A tryptophan in a surface loop is the most distinctive residue of this site on glutathione-specific gamma-glutamylcyclotransferase from Alphaproteobacteria. Glycines and acidic residues surround it, and nearby helices add arginines and leucines. The binder is a nanobody, numbered sequentially along its chain rather than by an antibody scheme. Every structure and every change in binding described here is a computer prediction, not a measurement.

Target sequence: MSKFAVNPPPTEAVDLSDEARRVHLTGFLTKAPDPKDIWVFAAGSLIWRSDFEPAEARNGTLHGYARHFSFWTIRARGRPDNPGLGLALEPDSTTCQGKVFRLHPDSRDSDLKALWLREMFSGVYFPTWCPVVTDAGMVPAICFVGNRDHQNYAGRLPDDEAAAIIARAEGDWGRCREYLDLLVDALDREGLEDAAMVRLRDLVDQHEAQHEAQHEAGK

Starting nanobody: DVQLVESGGGLVQPGGSLRLSCAASGRTFIIILMGWFRQAPGKAREFVVAIYKGGKTEDAVSLEGRFTISRDNAKNTVYLQINSLRPEDTAVYYCASAFDGFFDKLFKGGEADYWGQGTLVTVSS

The predicted pose of the binder on its target:
């Protein structure tokens, strides 16, 4: 275990039940600032993978949060004996550029159920209502932020250590680095900036290049 | 967009074997889960097998392990090996894919993001 990690990697994946997700969604929506217009902020895979057809999409800026690969993953993008790191939004003294989607009224209920299944699968995130600044004004949006009290919270590991983990880990969904690659490519395609994520991918590339050179030399 | 094209269907004798292929094209990098369904005449479409991008597989318990899925990520192609074929295996076989492995329960229930057109397998009686 890294001496900088808040928690050790978990040995088993723990999922929320369908009922727990359903009850949570129902309770969360009672506090919606505008129950007729539901917006979702996309900081991760929703940027390049849409499970719904939104009524509107904008580029937006979330203040007070940043992207970090700060949660252990041992099923999708890692294994118990070779854990990976997963993306989360965490409080920070900066901004995070992403996409914000207005859910289509005709499919809103089914879209929210699918969103909760995706984002509330294991309870590593908290949903919260955050203002997101767009060129057409501010919208209150659902933001999934990292639950730092969760047993999977690895903390903010040194960048070189995080990059080494991301470079080597692989799970049921493929290589851990693939998520980071898709994220950086999607942000660039959308004209969204995140220098920290670009730097992290550069470090991952360096770790893979060094590993390949050592492998070739060890023949 | 993702497109799925099945091939390899045909007429086969009971006890024989058949290998189906499904080639994915387009934005294939977003696909996490691929699998096979089948629909016999007059019946509902049913789940057969699935494979994750990382290689984990899942199959329908009722098929007794006679159906094996494999994946060639370099070709964006999955294969369905069907062994010990029986007349009740006669069906149109459909390839399906999903963007998200969290939806494997929904996928097994027939909620997939993309579908192929199907390929007919006929097992002679």
């Amino acid at each position: 275990m890294s001496k900088f990690a808040v928690n050790p990697p978990p040995t088993e994946a723990v999922d929320l039940s369908d009922e727990a997700r359903r009850v949570h969604l129902t309770g969360f929506l009672t506090k919606a600032p505008d129950p007729k217009d539901i917006w979702v902020f996309a900081a991760g895979s929703l940027i390049w993978r849409s499970d719904f057809e939104p009524a509107e999409a904008r580029n937006g800026t979330l203040h007070g949060y940043a992207r970090h690969f700060s949660f252990w993953t041992i099923r999708a993008r890692g294994r118990p004996d070779n854990p990976g790191l997963g993306l989360a939004l965490e409080p920070d003294s900066t901004t995070c550029q992403g996409k914000v989607f207005r859910l289509h009224p005709d499919s809103r209920d089914s879209d929210l159920k699918a969103l909760w299944l995706r984002e509330m699968f294991s309870g590593v995130y908290f949903p919260t209502w955050c203002p997101v600044v767009t060129d057409a004004g501010m919208v209150p949006a659902i933001c999934f932020v990292g639950n730092r009290d969760h047993q999977n919270y690895a903390g903010r590991l040194p960048d070189d250590e995080a990059a080494a983990i991301i470079a080597r880990a692989e799970g049921d969904w493929g290589r851990c680095r693939e998520y980071l690659d898709l994220l950086v490519d999607a942000l660039d395609r959308e004209g969204l900036e995140d220098a920290a994520m670009v730097r992290l991918r550069d470090l991952v590339d360096q770790h893979e290049a060094q590993h390949e050179a050592q492998h070739e030399a060890g023949k | 967009d993702v497109q799925l094209v099945e091939s390899g269907g045909g007429l086969v004798q009971p006890g024989g074997s058949l290998r189906l292929s499904c080639a994915a094209s387009g934005r294939t990098f977003i696909i996490i889960l691929m699998g096979w369904f089948r629909q016999a005449p007059g019946k509902a479409r049913e789940f057969v097998v699935a494979i994750y991008k990382g290689g984990k597989t899942e199959d329908a318990v009722s098929l007794e392990g006679r159906f094996t899925i494999s994946r060639d990520n370099a070709k964006n192609t999955v294969y369905l090996q069907i062994n010990s074929l029986r007349p009740e295996d006669t069906a149109v076989y459909y390839c399906a894919s999903a963007f998200d492995g969290f939806f494997d329960k929904l996928f097994k229930g027939g909620e997939a993001d993309y579908w192929g057109q199907g390929t007919l397998v006929t097992v002679s009686s």

At the start, the nanobody's Ile32 (CDR1), Tyr52 (CDR2) and Phe102 (CDR3) gather around that tryptophan, the target's Trp173. CDR2 also lies along the target's Asp172, while CDR3 reaches its Arg49 and Arg118. All substitutions are in the nanobody.

## Candidate 1: position 100

Asp100Thr, in CDR3, gives a predicted gain. The aspartate lies against the target's Arg49 and forms a salt bridge with Arg118, but it also sits near the like-charged Asp51. Threonine only grazes Asp51 and Trp173, and the neighbouring Phe99 now rests on Asp51. In this setting, relief from repulsion may outweigh the lost salt bridge. The candidate becomes the best design so far.

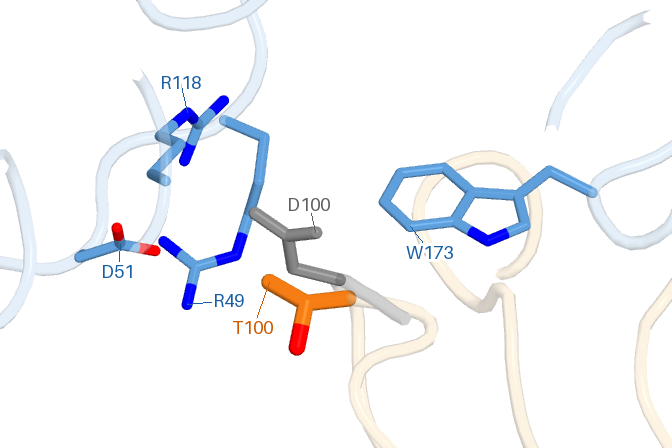
Asp100Thr beside the target's Arg49, Asp51, Arg118 and Trp173, with the old side chain gray, the new one orange and target residues blue. In every panel, a dashed line is a polar contact in that particular model; the text follows the consensus of the predictions, so the two can differ.

## Candidate 2: position 99

Phe99Asp, also in CDR3, brings a further predicted gain and is carried forward with Thr100. Phenylalanine presses against the target's Arg49 and Asp51, whereas aspartate only brushes Arg49. A small acid may suit the arginine's surroundings better than a nonpolar ring. The effect could also be indirect, since the nanobody's Arg27 trades a hydrogen bond to the target's Trp48 backbone for a salt bridge with Asp185.

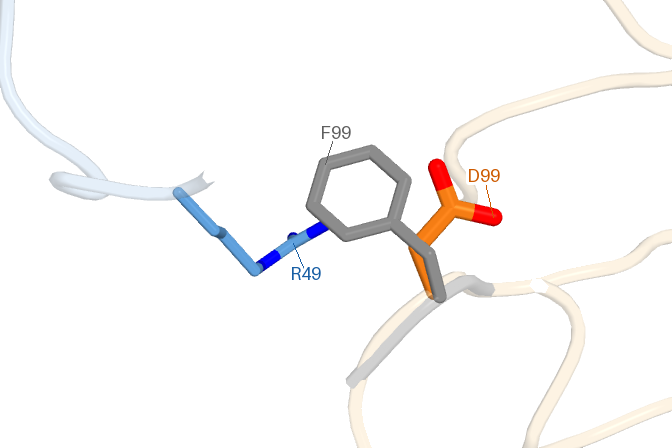
Phe99Asp near the target's Arg49, with the old binder laid onto the new pose.

## Candidate 3: position 54

With Gly54Ser in CDR2, the result is a predicted loss. Glycine makes a backbone-to-backbone hydrogen bond with the target's Asp172. Serine still touches and hydrogen-bonds to Asp172, but the backbone pairing goes, as does the packing of the nanobody's Lys56 on that residue. Even a small side chain seems to disturb this close approach, and glycine stays.

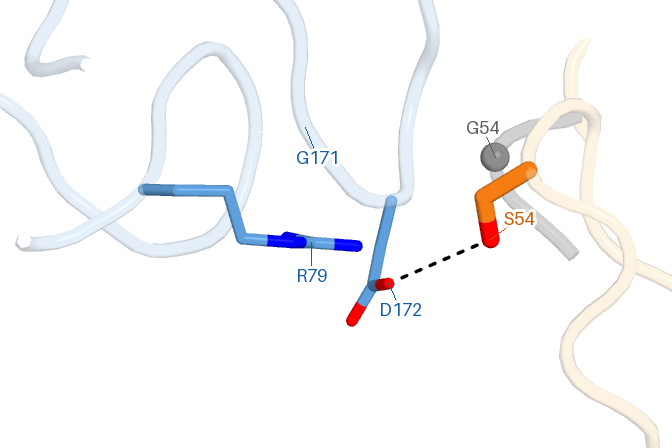
Gly54Ser with the target's Arg79, Gly171 and Asp172.

## Candidate 4: position 29

Phe29Asp, in CDR1, leaves predicted binding essentially unchanged. Both side chains lie against Leu182 on a target helix. Elsewhere the nanobody's Lys105 gains a salt bridge with Asp18 and its Phe102 reaches Phe121, while its Arg27 and Asp113 lose their salt bridges. These shifts may cancel out. The best design so far keeps phenylalanine.

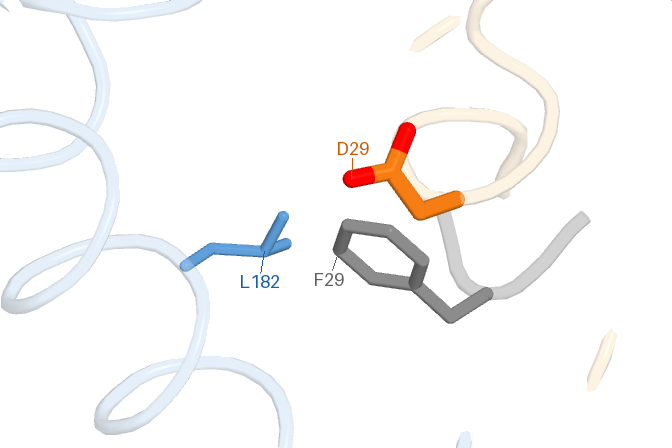
Phe29Asp against the target's Leu182.

## Candidate 5: position 27

A predicted loss follows Arg27Met in CDR1. Arginine pairs with the target's Asp185, although it is also near the positive Arg189, and methionine finds no lasting partner. A long, charged side chain probably suits this polar patch better. The salt bridge alone is an incomplete explanation, because candidate 4 loses it at no net cost. Arginine is retained.

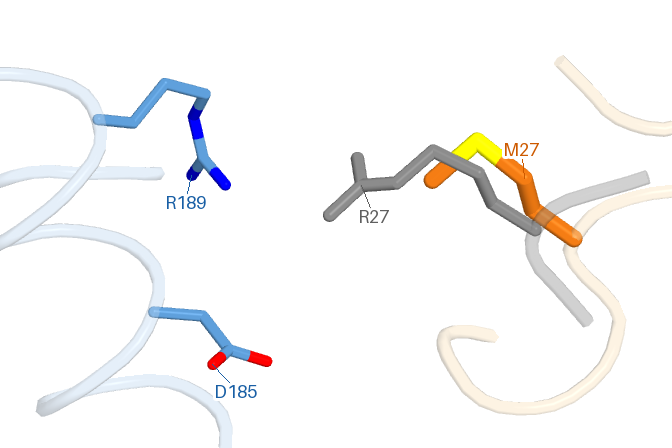
Arg27Met near the target's Asp185 and Arg189.

## Candidate 6: positions 53, 54 and 102

Lys53Gly and Gly54Asp in CDR2, with Phe102His in CDR3, produce a large predicted loss. In the best design so far, Lys53 pairs with the target's Glu178, Gly54 bonds to the Asp172 backbone, and Phe102 lies against Arg118 and Trp173. The candidate has no reliable modelled pose and is discarded. Removing a positive charge and adding a negative one beside an acidic loop is plausibly harmful, but no single substitution can be blamed.

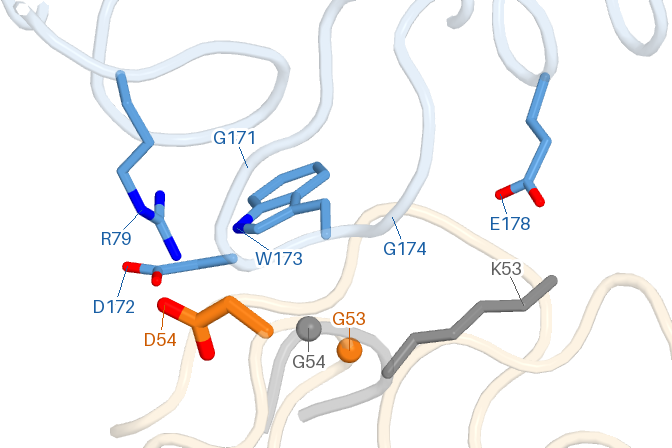
Lys53Gly and Gly54Asp laid onto the earlier pose, near the target's Asp172, Trp173, Gly174 and Glu178.

## Candidate 7: position 113

For Asp113Trp, late in CDR3, the predicted loss is large. Aspartate forms a salt bridge with the target's Arg49, while tryptophan makes only glancing contact with Asp51. The nanobody's Thr100 also comes away from Arg49, and its Lys53 from Gly174. Since candidate 4 tolerates losing the same salt bridge, the bulky ring probably does additional harm by shifting the fit. Aspartate remains.

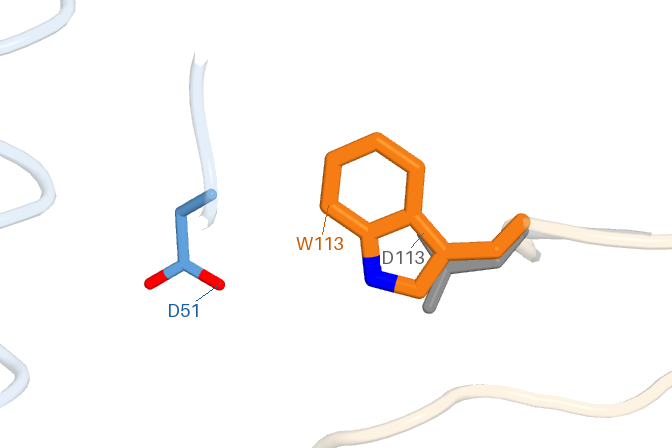
Asp113Trp near the target's Asp51, with the old binder laid onto the new pose.

## Candidate 8: position 101

Gly101Ser, in CDR3, leads to a large predicted loss and is not kept. Glycine just touches the target's Trp173, whereas serine packs against it and adds a hydrogen bond. The nanobody's Asp99 even gains a salt bridge with Arg49, though its Arg27 loses one with Asp185. These contacts do not explain the result. CDR3 may need a backbone shape that glycine adopts more easily than other residues.

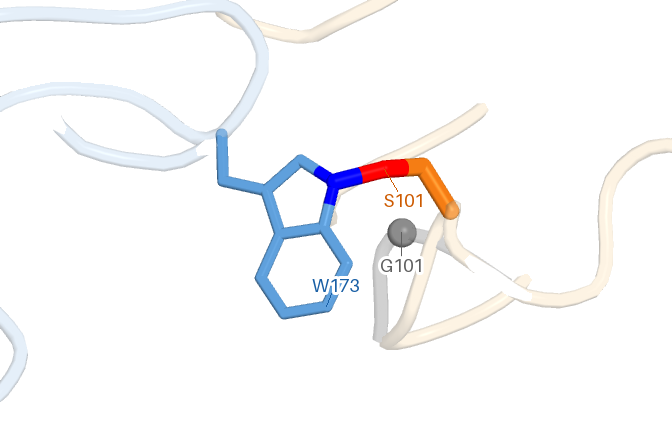
Gly101Ser beside the target's Trp173.

## Candidate 9: positions 27, 32 and 99

Combining Arg27Gln and Ile32Leu in CDR1 with Asp99Trp in CDR3 gives a large predicted loss. The substitutions remove the charge facing the target's Asp185, reshape a side chain resting on Trp173, and put an aromatic ring back beside Arg49. No dependable pose emerges, so the new contacts are unknown. Candidates 2 and 5 cast suspicion on positions 99 and 27, but leucine is never tested alone. All three are dropped.

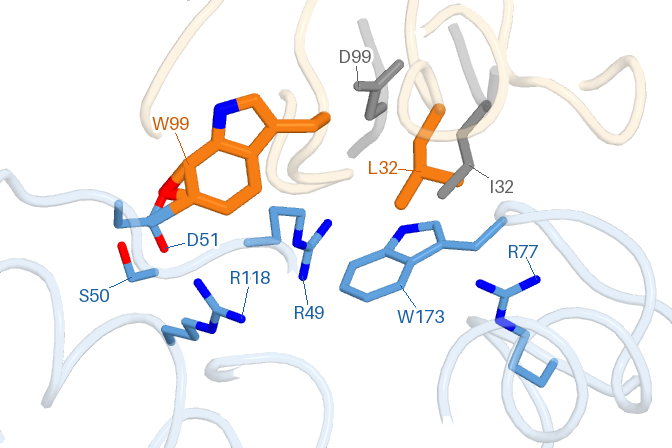
Ile32Leu and Asp99Trp near the target's Arg49, Asp51, Arg118 and Trp173.

## Candidate 10: position 53

Lys53Gln, in CDR2, causes a large predicted loss on its own. Lysine lies over the target's Gly174 and forms a salt bridge with Glu178. Glutamine is polar but shorter and neutral, and the nanobody carrying it cannot be placed with confidence. This suggests that a positive charge reaching Glu178 helps anchor the interface. Lysine is kept.

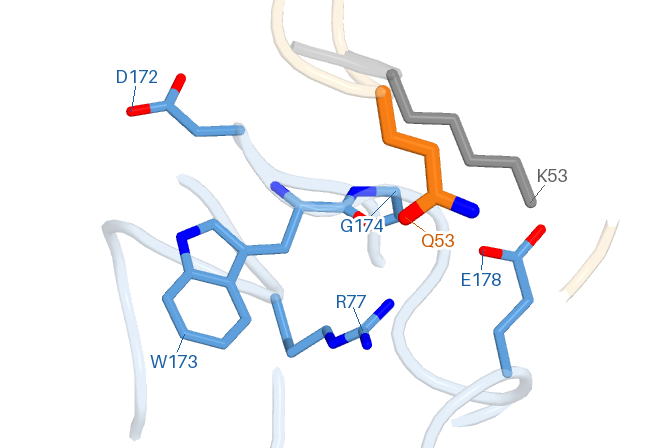
Lys53Gln laid onto the earlier pose, near the target's Asp172, Trp173, Gly174 and Glu178.

## Candidate 11: positions 29, 54 and 102

Phe29Ile, Gly54Tyr and Phe102Trp, one in each CDR, amount to a large predicted loss. The original residues meet the target's Leu182, the Asp172 backbone, and Arg118 and Trp173, respectively. The candidate's pose is too uncertain to read. Tyrosine seems likely to crowd a spot where even serine is unfavorable, although the other substitutions may contribute. None is adopted.

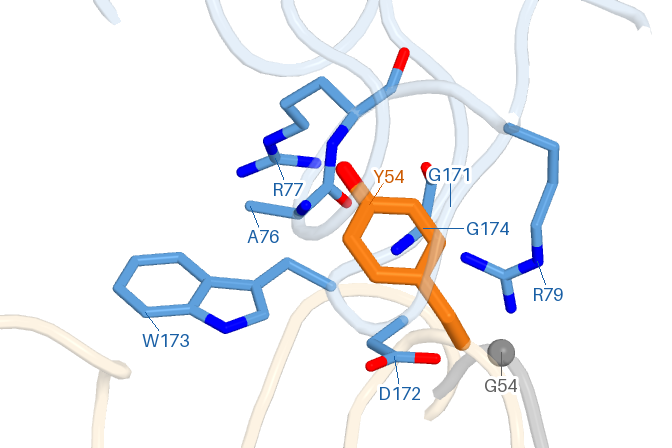
Gly54Tyr laid onto the earlier pose, near the target's Arg77, Arg79, Asp172 and Trp173.

## Candidate 12: positions 30, 56 and 101

Together, Ile30Pro, Lys56Ser and Gly101Val, again spanning the CDRs, bring a large predicted loss. In the best design so far, Ile30 rests on the target's Leu182, Lys56 on Asp172, and Gly101 at the edge of Trp173. No credible pose is found, and the candidate is set aside. Proline restricts the backbone, serine removes a charge beside an acid, and valine replaces a glycine already shown to be sensitive. Their effects cannot be separated.

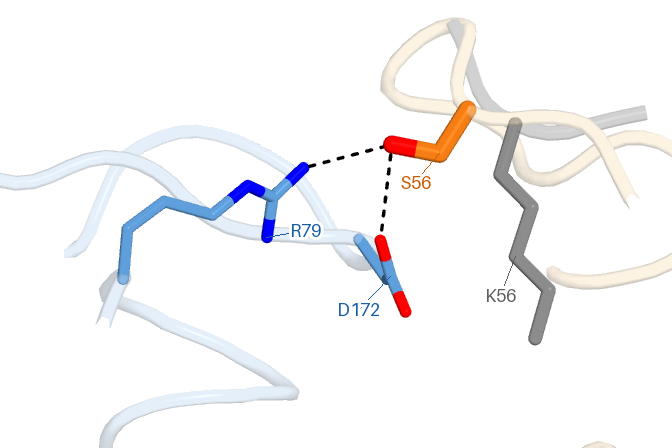
Lys56Ser near the target's Arg79 and Asp172.

## Candidate 13: positions 52, 54 and 56

Changing CDR2 by Tyr52Trp, Gly54Ser and Lys56Tyr results in a large predicted loss. All three original residues contact the target's Asp172, and Tyr52 also touches Trp173. The candidate settles into no trustworthy pose. Serine alone costs less in candidate 3, so the bulkier rings or the missing lysine charge probably add to the damage. The best design so far is unchanged.

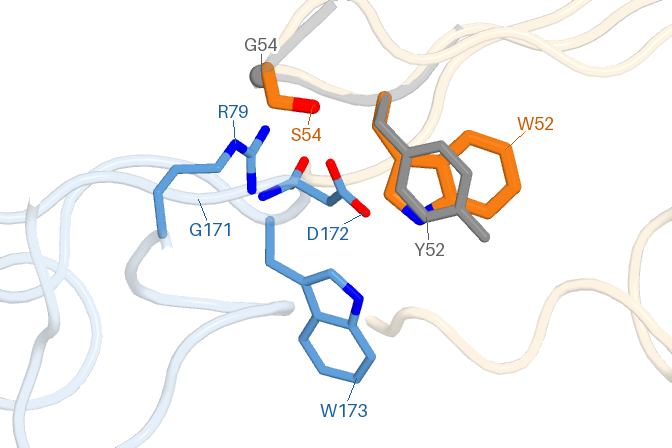
Tyr52Trp and Gly54Ser laid onto the earlier pose, near the target's Arg79, Gly171, Asp172 and Trp173.

## Candidate 14: positions 52, 53 and 100

Tyr52Phe and Lys53Arg in CDR2, with Thr100Asp in CDR3, yield a predicted gain, and all are carried forward. Phenylalanine keeps tyrosine's contact with the target's Asp172 but leaves Trp173. Arginine preserves lysine's contacts with Glu178 and Gly174 and also lies against Trp173, an arrangement that suits its flat, charged tip.

Thr100 rests on the target's Arg49, whereas the restored aspartate forms a salt bridge with it and touches Trp173, though it is again near Asp51. Asp100 now has different neighbours and a different partner than at the start, which may reconcile this result with candidate 1. It could also be a cost that the other substitutions cover, so credit belongs to the set.

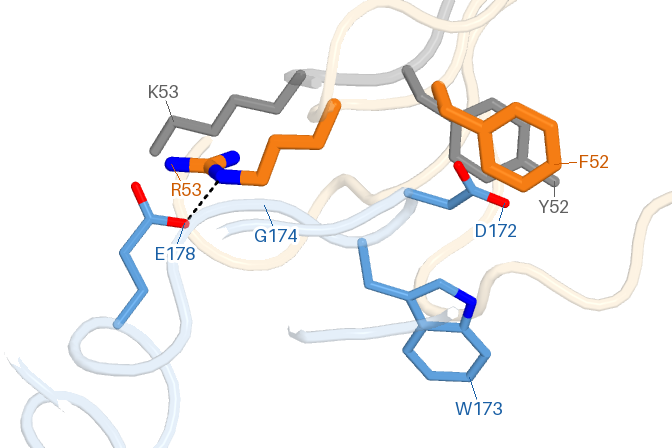
Tyr52Phe and Lys53Arg with the target's Asp172, Trp173, Gly174 and Glu178.

## Candidate 15: position 29

Phe29Asp, made in this new background, gives a predicted loss and is rejected. Either side chain still touches the target's Leu182, but the nanobody's Leu106 loses its packing on Leu117. A nonpolar ring is the more natural partner for leucine. Because the same substitution is neutral in candidate 4, however, its cost appears to depend on the rest of the interface.

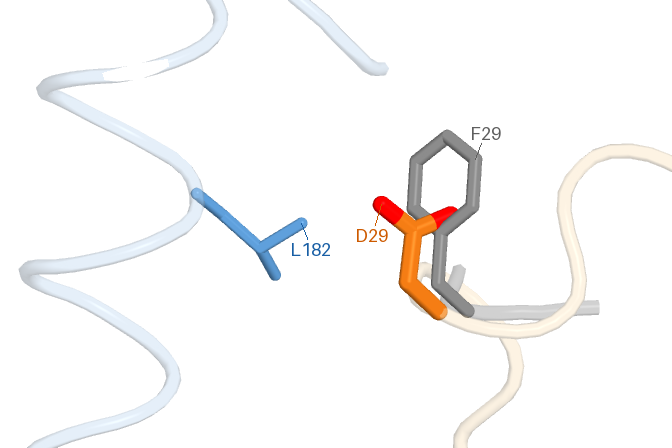
Phe29Asp beside the target's Leu182.

## The final design

Candidate 14 is the best overall, with a confidently modelled interface and a large predicted gain over the start. Its net substitutions are Tyr52Phe, Lys53Arg and Phe99Asp.

Final nanobody: DVQLVESGGGLVQPGGSLRLSCAASGRTFIIILMGWFRQAPGKAREFVVAIFRGGKTEDAVSLEGRFTISRDNAKNTVYLQINSLRPEDTAVYYCASADDGFFDKLFKGGEADYWGQGTLVTVSS

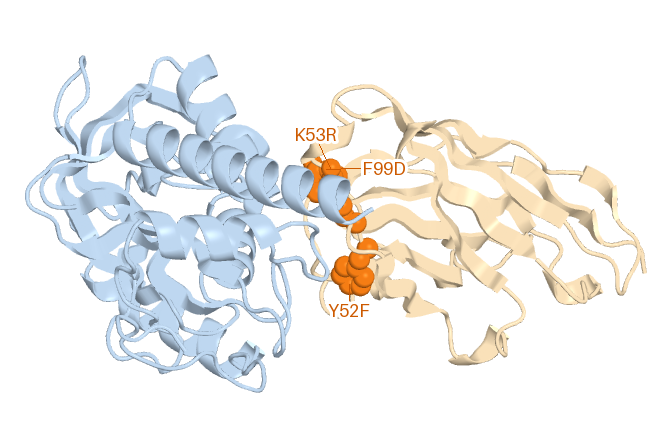
The final complex, with the target pale blue, the nanobody pale orange and side chains that differ from the start as orange spheres.

The predictions favor a binder that holds the target's loop from Asp172 to Gly174 closely. That means a long, positive side chain at nanobody position 53 to reach Glu178, and glycine at 54 to pair with the Asp172 backbone. The best design also places Phe52 and Lys56 against Asp172 and the nonpolar Ile32 and Phe102 against Trp173, though none of these is tested alone.

Near the target's Arg49 and Asp51, the predictions favor aspartate over bulky aromatics at positions 99 and 113, while the choice between threonine and aspartate at 100 is not settled independently of its neighbours. Glycine is preferred at 101, arginine at 27, and phenylalanine is the safer partner for Leu182 at 29. The substitutions to avoid are those that neutralize position 53, add a side chain at 54 or 101, or put a large ring at 113.